# A minibinder against a PqqD family protein from Calditrichota bacterium

A phenylalanine on one of the target's strands is the landmark of this site, with the first helix of a 69-residue minibinder lying across its ring. The target is a PqqD family protein from Calditrichota bacterium, possibly a single domain of it. All structures and binding effects described here are computed, and however plausible, none has been measured.

Target sequence: MHYNLDRLKNFVISDTGFIFDPSTGEILNTNEVGCDILRCLQEGITDIDDIKQRILEKYDVDERTADKDIREFIPVLINLGLISMEDS

Starting binder sequence: MLSKEELEEKMERLFEAFAKVLEENGIYGDMGRYRPDDEEEAYPPEVRAKLRKIQDAIINTYKEIEAAQ

A model of the two together, with the target as the first chain:
Amino acid sequence: MHYNLDRLKNFVISDTGFIFDPSTGEILNTNEVGCDILRCLQEGITDIDDIKQRILEKYDVDERTADKDIREFIPVLINLGLISMEDS
Amino acid sequence: MLSKEELEEKMERLFEAFAKVLEENGIYGDMGRYRPDDEEEAYPPEVRAKLRKIQDAIINTYKEIEAAQ
């Protein structure tokens, strides 16, 4: 499964939970974990296990919680149109 | 004339100011969207005006960063 990540390339991701989309002028808010998931995606990291490792290194959460948070966040991004699924 | 580093620091302060307006007015949510165009008003006009002013400053600051190669 591949994602189209082109929209995220230019997003400005703050340390305070805010994201600026310069193409639309929109400001979105999420939490610190959501920002780190978005930073992973910006870098081209789409493997859930790789994203999970980044979260586990930074936050005091267990592996099951991190996995759940990531898997729940991806559909939100798709629903908002920030990323999209591509079949290769 | 601000350097790119100074503009990036300004951008972070603007995000912090935006967050503070939301916090002071008890605005909390999972994933919120704030647009520069007209949209249905969810807050008192003075709060919306503050948020829009900060959004405009963020947009303008980003344009300055883009222009400063």
């Amino acid at each position: 499964m591949h994602y189209n990540l082109d929209r995220l390339k230019n997003f400005v991701i703050s340390d305070t939970g805010f994201i600026f989309d310069p193409s639309t002028g929109e400001i979105l808010n999420t939490n610190e974990v959501g920002c780190d998931i978005l930073r992973c995606l910006q870098e081209g990291i789409t493997d859930i296990d790789d994203i999970k490792q980044r979260i586990l290194e930074k936050y005091d959460v267990d592996e099951r919680t991190a996995d759940k948070d990531i898997r729940e966040f991806i559909p939100v991004l798709i629903n908002l149109g920030l990323i999209s699924m591509e079949d290769s | 004339m601000l350097s790119k580093e100074e503009l990036e620091e300004k951008m972070e302060r603007l995000f912090e100011a935006f967050a503070k307006v939301l916090e002071e007015n008890g605005i909390y949510g999972d994933m919120g969207r704030y647009r520069p165009d007209d949209e249905e008003e969810a807050y008192p006009p003075e709060v919306r005006a503050k948020l829009r002013k900060i959004q405009d400053a963020i947009i303008n600051t980003y344009k300055e960063i883009e222009a400063a190669q």

In the starting model, binder helix 1 covers that ring, target Phe18, and helix 2 rests on target Phe20. The loop between them follows the target strand from Glu26 to Asn29 and reaches target Phe73 and Leu80. Each step changes the reference, meaning the best design so far, and is compared with it.

## The loop arginine and the patch around target Phe20

In step 1, variant R33W/Y62F is predicted to be affinity-preserving, and the reference stays. Binder Trp33 gives up the arginine's salt bridge to target Glu26 but spreads over target Phe11, Leu28 and Leu82, among others, so added packing may offset the lost charge pair. Binder Phe62 keeps the tyrosine's contacts with target Val12, Phe20 and Pro22.

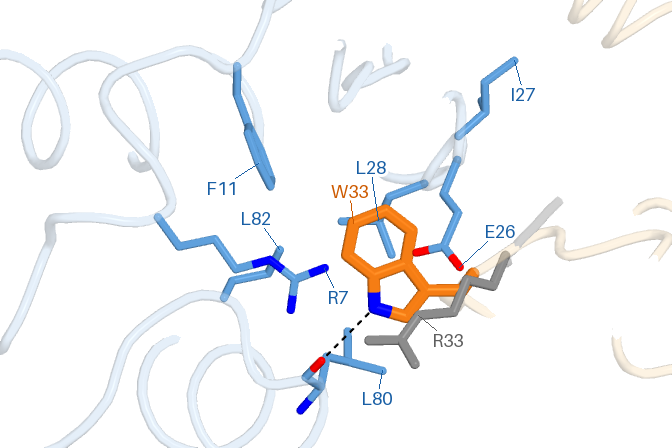
R33W near target Phe11, Glu26, Leu28 and Leu82, with the old side chain gray, the new one orange and target residues blue. Dashes in these pictures mark polar contacts in a single prediction; the description keeps to bonds found in a majority of the models.

In step 2, Y62T seems to diminish predicted affinity. Threonine still touches target Phe20 and Pro22 but no longer reaches target Val12, which binder Met11 now meets. A small polar side chain probably covers this hydrophobic patch less well than a ring.

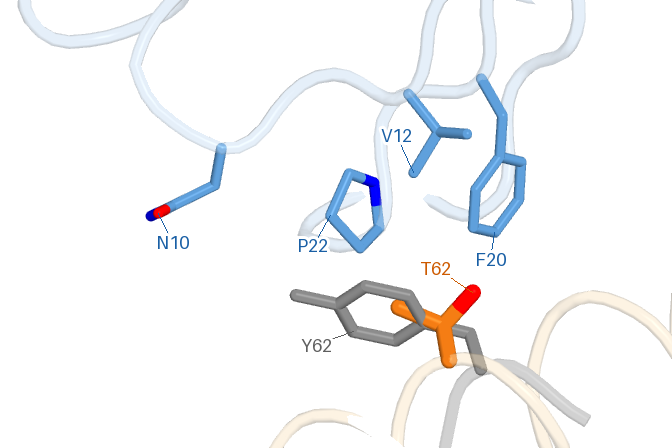
Y62T beside target Val12, Phe20 and Pro22.

Status of F15L, step 3: predicted affinity improves over the reference. Leucine keeps target Ser14 and Phe18 and trades target Val12 and Phe20 for Ile27. Binder Met11 settles on target Val12, while binder Glu12 and Gly29 gain hydrogen bonds to target Asp15 and Asn29, respectively. The smaller side chain may let the helix seat better. F15L is carried forward.

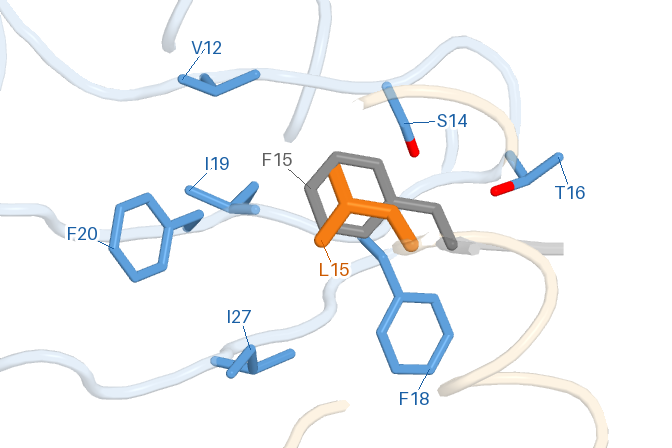
F15L among target Val12, Ser14, Phe18, Phe20 and Ile27.

## The loop beside target Glu26 and Asn29

The E12R/Y28F/G29Q/R33K variant of step 4 is modelled to associate less readily than the reference. Binder Arg12 removes a like-charge pairing with target Asp15, but also loses the hydrogen bond to that residue's backbone. Binder Lys33 keeps the salt bridge to target Glu26 yet sits near the positive target Arg7. Either cost might outweigh the new contact of binder Phe28 with target Phe18.

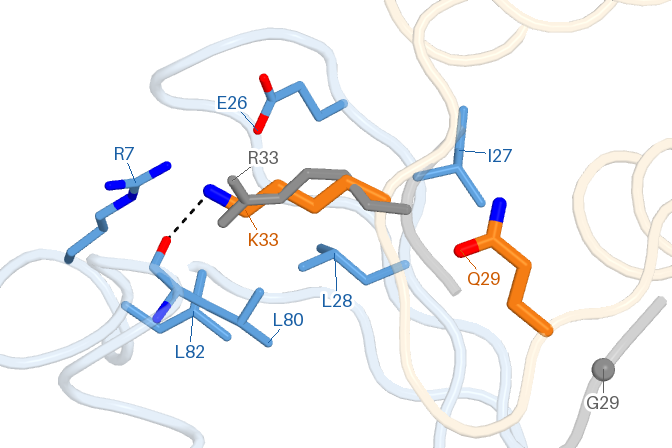
R33K and G29Q, with target Arg7, Glu26, Leu28 and Leu80.

In step 5, G32I is expected to weaken binding. Isoleucine keeps the backbone pairing with target Asn29 but loses glycine's additional hydrogen bond to it. Binder Tyr34 also lets go of target Phe18, Leu28 and Asn29, suggesting that a branched residue disturbs the loop in this sequence context.

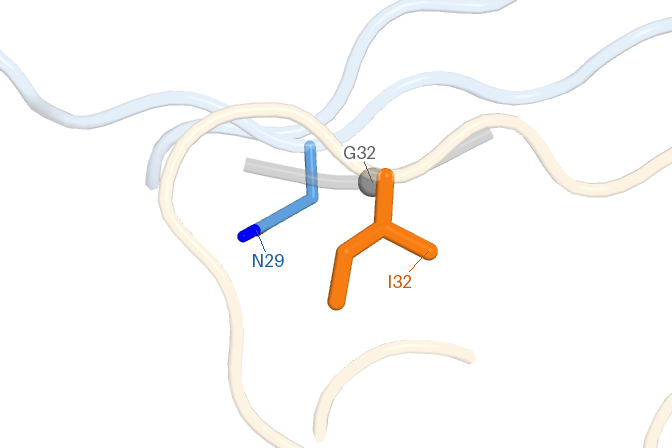
G32I next to target Asn29.

## The helices and loop across the target's strands

In step 6, variant E12P/D30E/R35Q/Y62D is predicted to be affinity-lowering. Binder Gln35 loses the salt bridge to target Glu26, and binder Asp62 retains only target Phe20 from the tyrosine's patch. Binder Pro12 drops the hydrogen bond to target Asp15 and may distort helix 1. These costs cannot be separated.

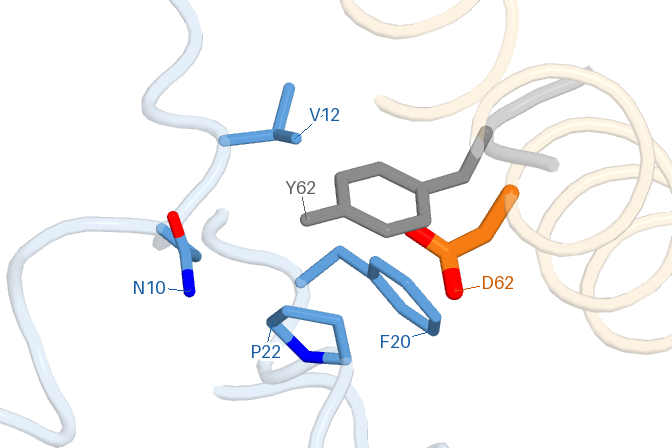
Y62D with target Val12, Phe20 and Pro22.

In step 7, L15M/M31F/R35H/Q55Y appears to diminish computed affinity. Binder Phe31 gains target Leu77, Leu80 and Leu82, and binder Tyr55 adds packing against target Gly25 and Ile27. However, binder His35 lacks the salt bridge to target Glu26, binder Met15 leaves target Ile27, and the loop loses hydrogen bonds to target Asn29. The extra hydrophobic contact apparently does not compensate.

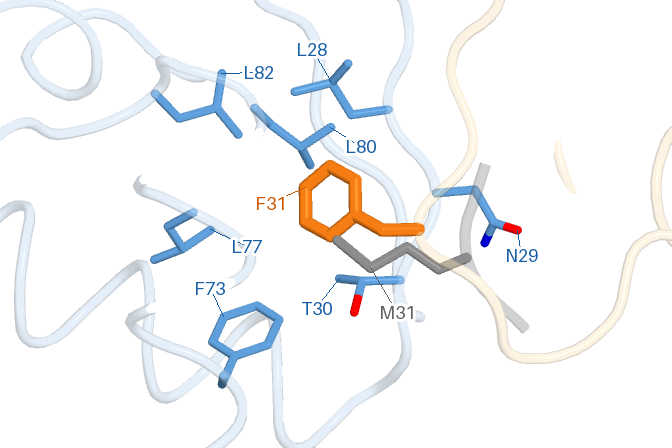
M31F among target Thr30, Phe73, Leu77, Leu80 and Leu82.

Status of G32I/R33A/Q55N/I58L, step 8: modelled affinity improves over the reference. Binder Ile32 exchanges glycine's hydrogen bonds to target Asn29 for packing against target Leu28 and Leu80. Binder Ala33 gives up the arginine's salt bridge and pairs its backbone with target Ile27. Binder Asn55 adds contact with that same isoleucine, binder Leu58 keeps its partners, and binder Met11 and Leu15 reach target Phe20.

All four changes are carried forward. G32I is unfavorable alone, so its effect seems to depend on its neighbors. Removing the arginine may free room over target Leu28, though no variant isolates this.

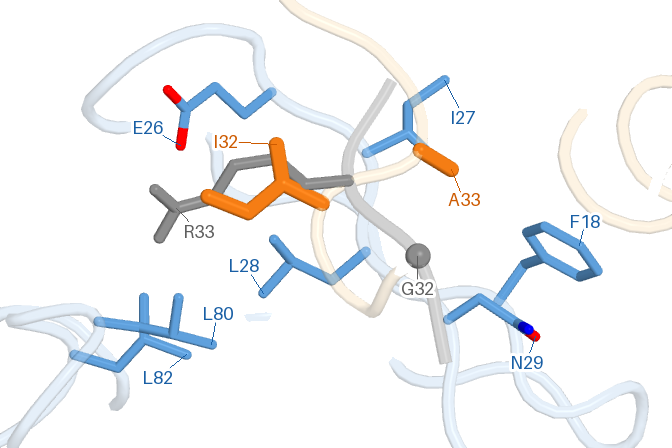
R33A and G32I beside target Glu26, Ile27, Leu28, Asn29 and Leu80.

## Helix 1 over target Phe18

The E12Q/E16L/F18V/N55Q variant of step 9 is predicted to associate less readily than the reference. Binder Val18 still meets target Phe18 and Ile27, though with less surface to offer than a ring, and binder Leu16 loses target Thr16. Binder Gln12 gains a hydrogen bond to target Ile13, but the backbone bond between binder Ala33 and target Ile27 disappears, hinting at a looser fit beyond the changed positions.

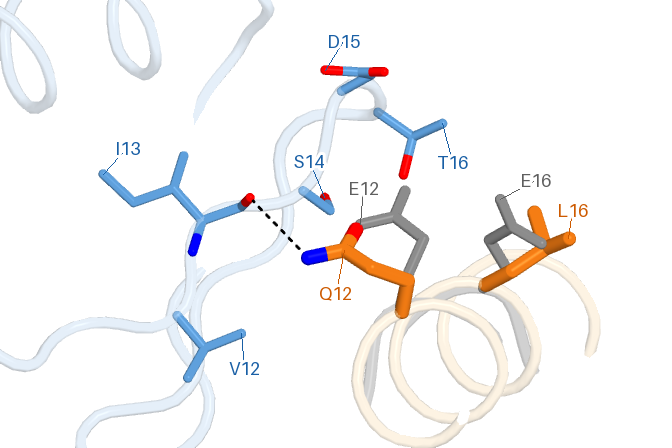
E12Q and E16L with target Ile13, Ser14, Asp15 and Thr16.

In step 10, L15I/F18L/A19Q/L58I is expected to weaken binding greatly. The variant cannot be placed reliably on the target, so its contacts are unknown. The replaced residues together cover target Phe18, Phe20 and Ile27, and reshaping so much of the hydrophobic core at once may spoil the fit.

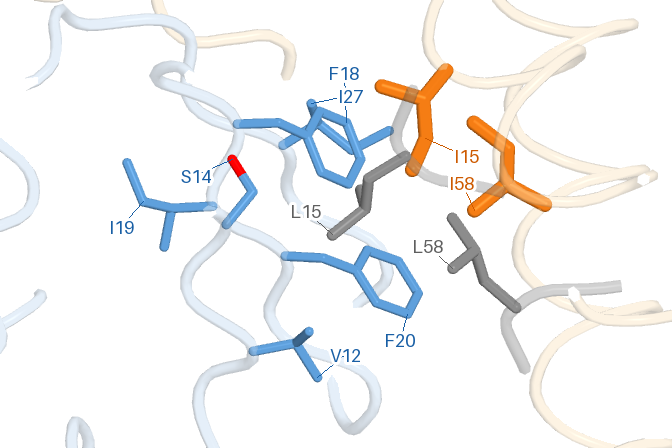
L15I and L58I, with target Val12, Phe18, Phe20 and Ile27.

## Around target Leu28 and Gly25

In step 11, variant I32Y/I59R is computed to be affinity-lowering. Binder Tyr32 keeps target Leu28 but touches target Glu26 in place of Leu80. Binder Arg59 stays on target Phe20 and adds target Gly25. The lost leucine contact or a charge at the edge of the hydrophobic patch could be responsible.

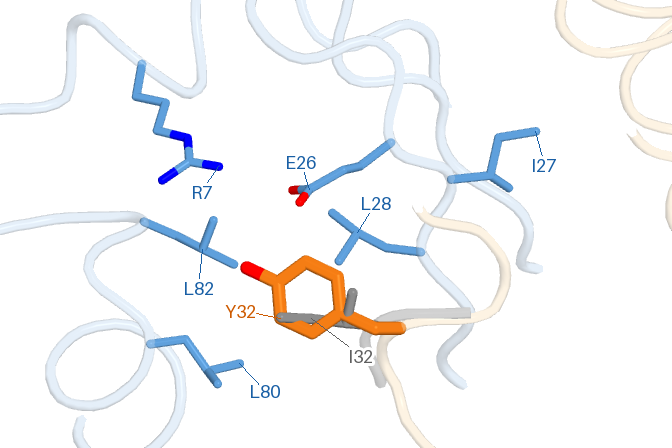
I32Y near target Glu26, Leu28 and Leu80.

In step 12, K4L/I59T seems to enhance predicted affinity, and both changes join the reference. Binder position 4 makes no lasting contact with the target as either residue, and binder Thr59 only grazes target Phe20, where isoleucine packed. The contacts do not explain this gain.

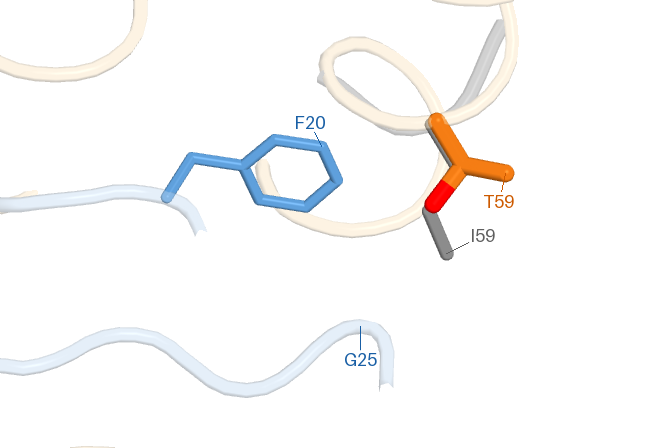
I59T beside target Phe20 and Gly25.

## Target Ile27, Phe73 and their neighbors

Status of A19I/Y34F/R35S/L58V, step 13: predicted affinity falls far below the reference. Binder Ser35 cannot form the salt bridge to target Glu26. Binder Phe34 keeps its backbone bond to target Ile27 but stops packing against it, and binder Met11 leaves target Val12 and Phe20. Binder Ile19 and Val58 keep their partners. The losses presumably outweigh new loop contacts around target Thr30.

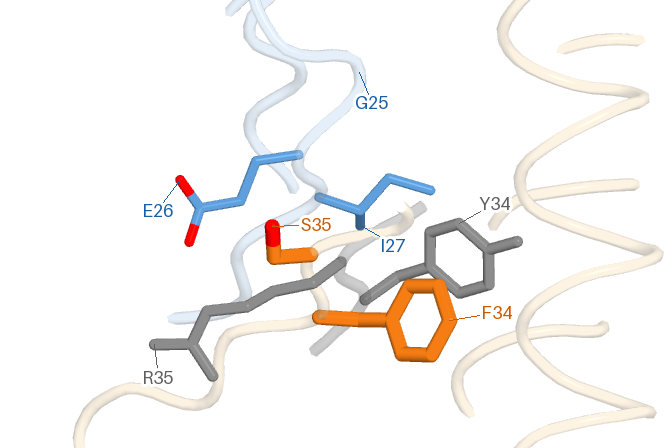
Y34F and R35S along target Gly25, Glu26 and Ile27.

The E16K/A19Q/M31F/Y62F variant of step 14 is modelled to associate less readily than the reference. Binder Phe31 again broadens the contact near target Phe73, and binder Gln19 hydrogen-bonds to target Thr16. Yet binder Phe62 now slips off target Val12 and Phe20, and binder Leu15 also loses target Phe20. Since Y62F keeps those contacts in step 1, the slip may reflect the combination.

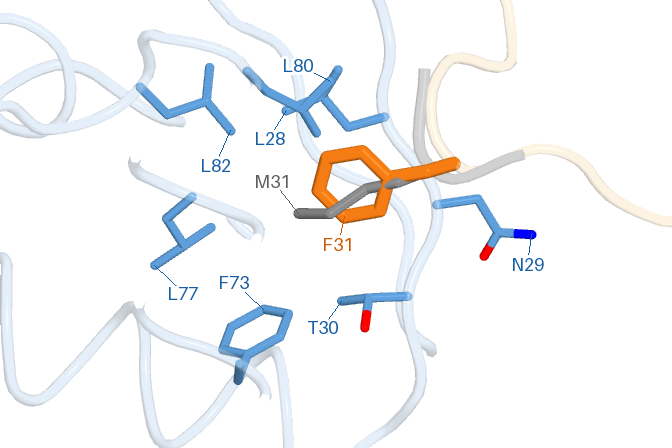
M31F with target Leu28, Asn29, Phe73, Leu80 and Leu82.

In step 15, L15N/M31I/I32E/N55E is expected to weaken binding sharply. No trustworthy bound arrangement emerges, leaving only the old contacts as a guide. Binder Leu15 lies on target Phe18 and Phe20 in the reference, and binder Ile32 on target Leu28 and Leu80. Polar or charged replacements would probably be costly to bury there.

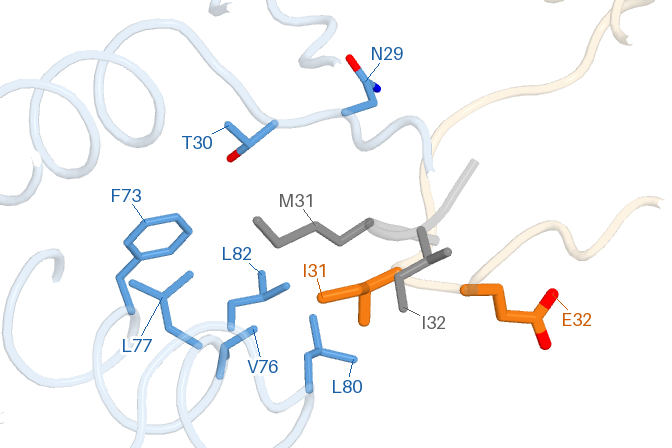
M31I and I32E laid onto the earlier design's pose, with target Asn29, Phe73 and Leu80.

## The hydrophobic center and the edge at target Gly25

In step 16, variant L15M is predicted to be affinity-lowering. Methionine keeps target Ser14, Phe18 and Phe20 but exchanges target Val12 for Ile19. Together with step 3, this suggests that leucine's compact, branched shape suits the spot better than a flexible chain or a large ring.

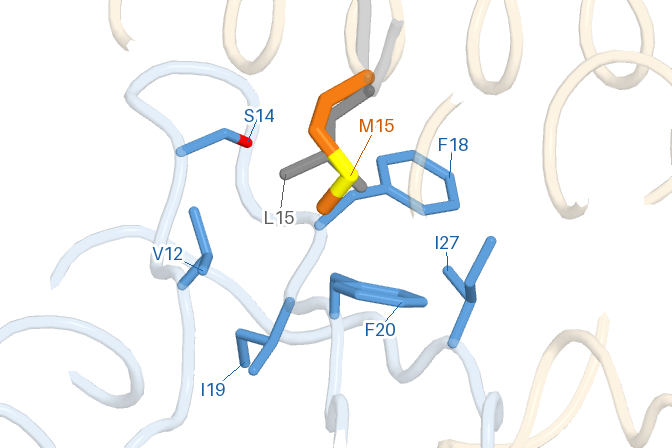
L15M among target Val12, Phe18, Ile19 and Phe20.

In step 17, P36F appears to diminish computed affinity severely. Proline rests against target Gly25 and Glu26, whereas phenylalanine finds no stable partner. Farther along the loop, binder Met31 loses target Leu80, binder Ile32 loses target Leu28, and binder Ala33 loses its backbone bond to target Ile27. Proline's rigidity probably helps hold this whole segment in shape.

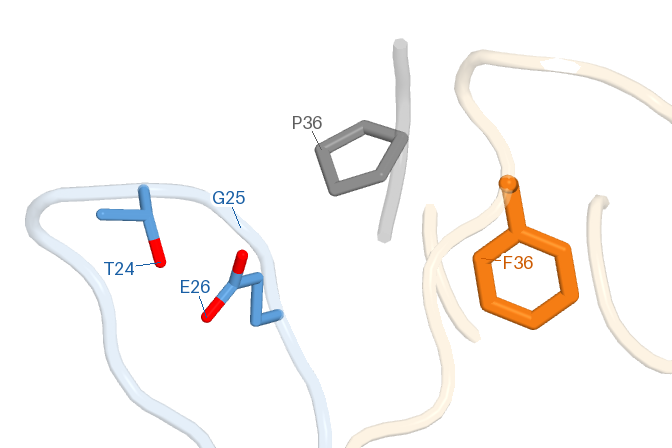
P36F beside target Thr24, Gly25 and Glu26.

## The whole interface

The best design is the reference from step 12, which carries K4L/F15L/G32I/R33A/Q55N/I58L/I59T. Its interface is confidently modelled, and it is predicted to bind far better than the start.

Final binder sequence: MLSLEELEEKMERLLEAFAKVLEENGIYGDMIAYRPDDEEEAYPPEVRAKLRKINDALTNTYKEIEAAQ

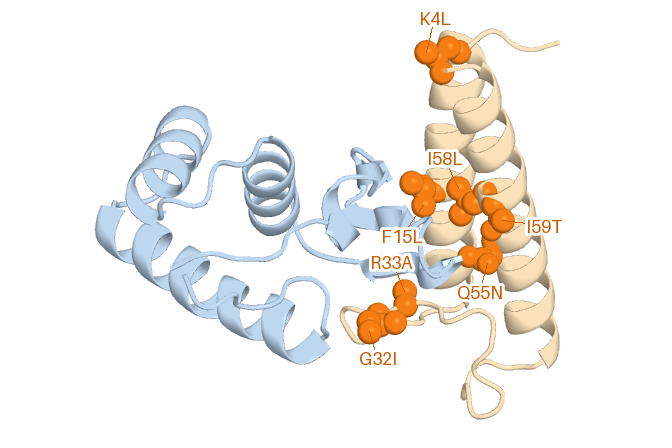
The final complex, with the target pale blue, the binder pale orange and side chains that differ from the start as orange spheres.

The predictions favor well-fitted hydrophobic cover for target Val12, Phe18, Phe20 and Ile27. On the binder, that means leucine at position 15 in preference to phenylalanine or methionine, and an aromatic ring at position 62. Binder Met11, Phe18, Ala19, Leu22 and Leu58 complete the surface, with binder Asn55 hydrogen-bonding to target Gly25, although none of these is tested alone.

In the binder loop, the predictions favor Pro36, backbone pairing of Ala33 and Tyr34 with target Ile27, and hydrophobic Met31 and Ile32 against target Leu80. Binder Ile32 is favored only in the combination that includes Ala33. Binder Arg35 appears worth keeping for its salt bridge to target Glu26, since every variant without it fares worse, though always alongside other changes.

The predictions disfavor polar or charged residues on the central hydrophobic contacts, several simultaneous shape changes in the core, and a bulky ring in place of the loop proline. Larger side chains that add local contacts bring no predicted gain in variants that also lose their hold on target Phe20 or the strand beside the loop.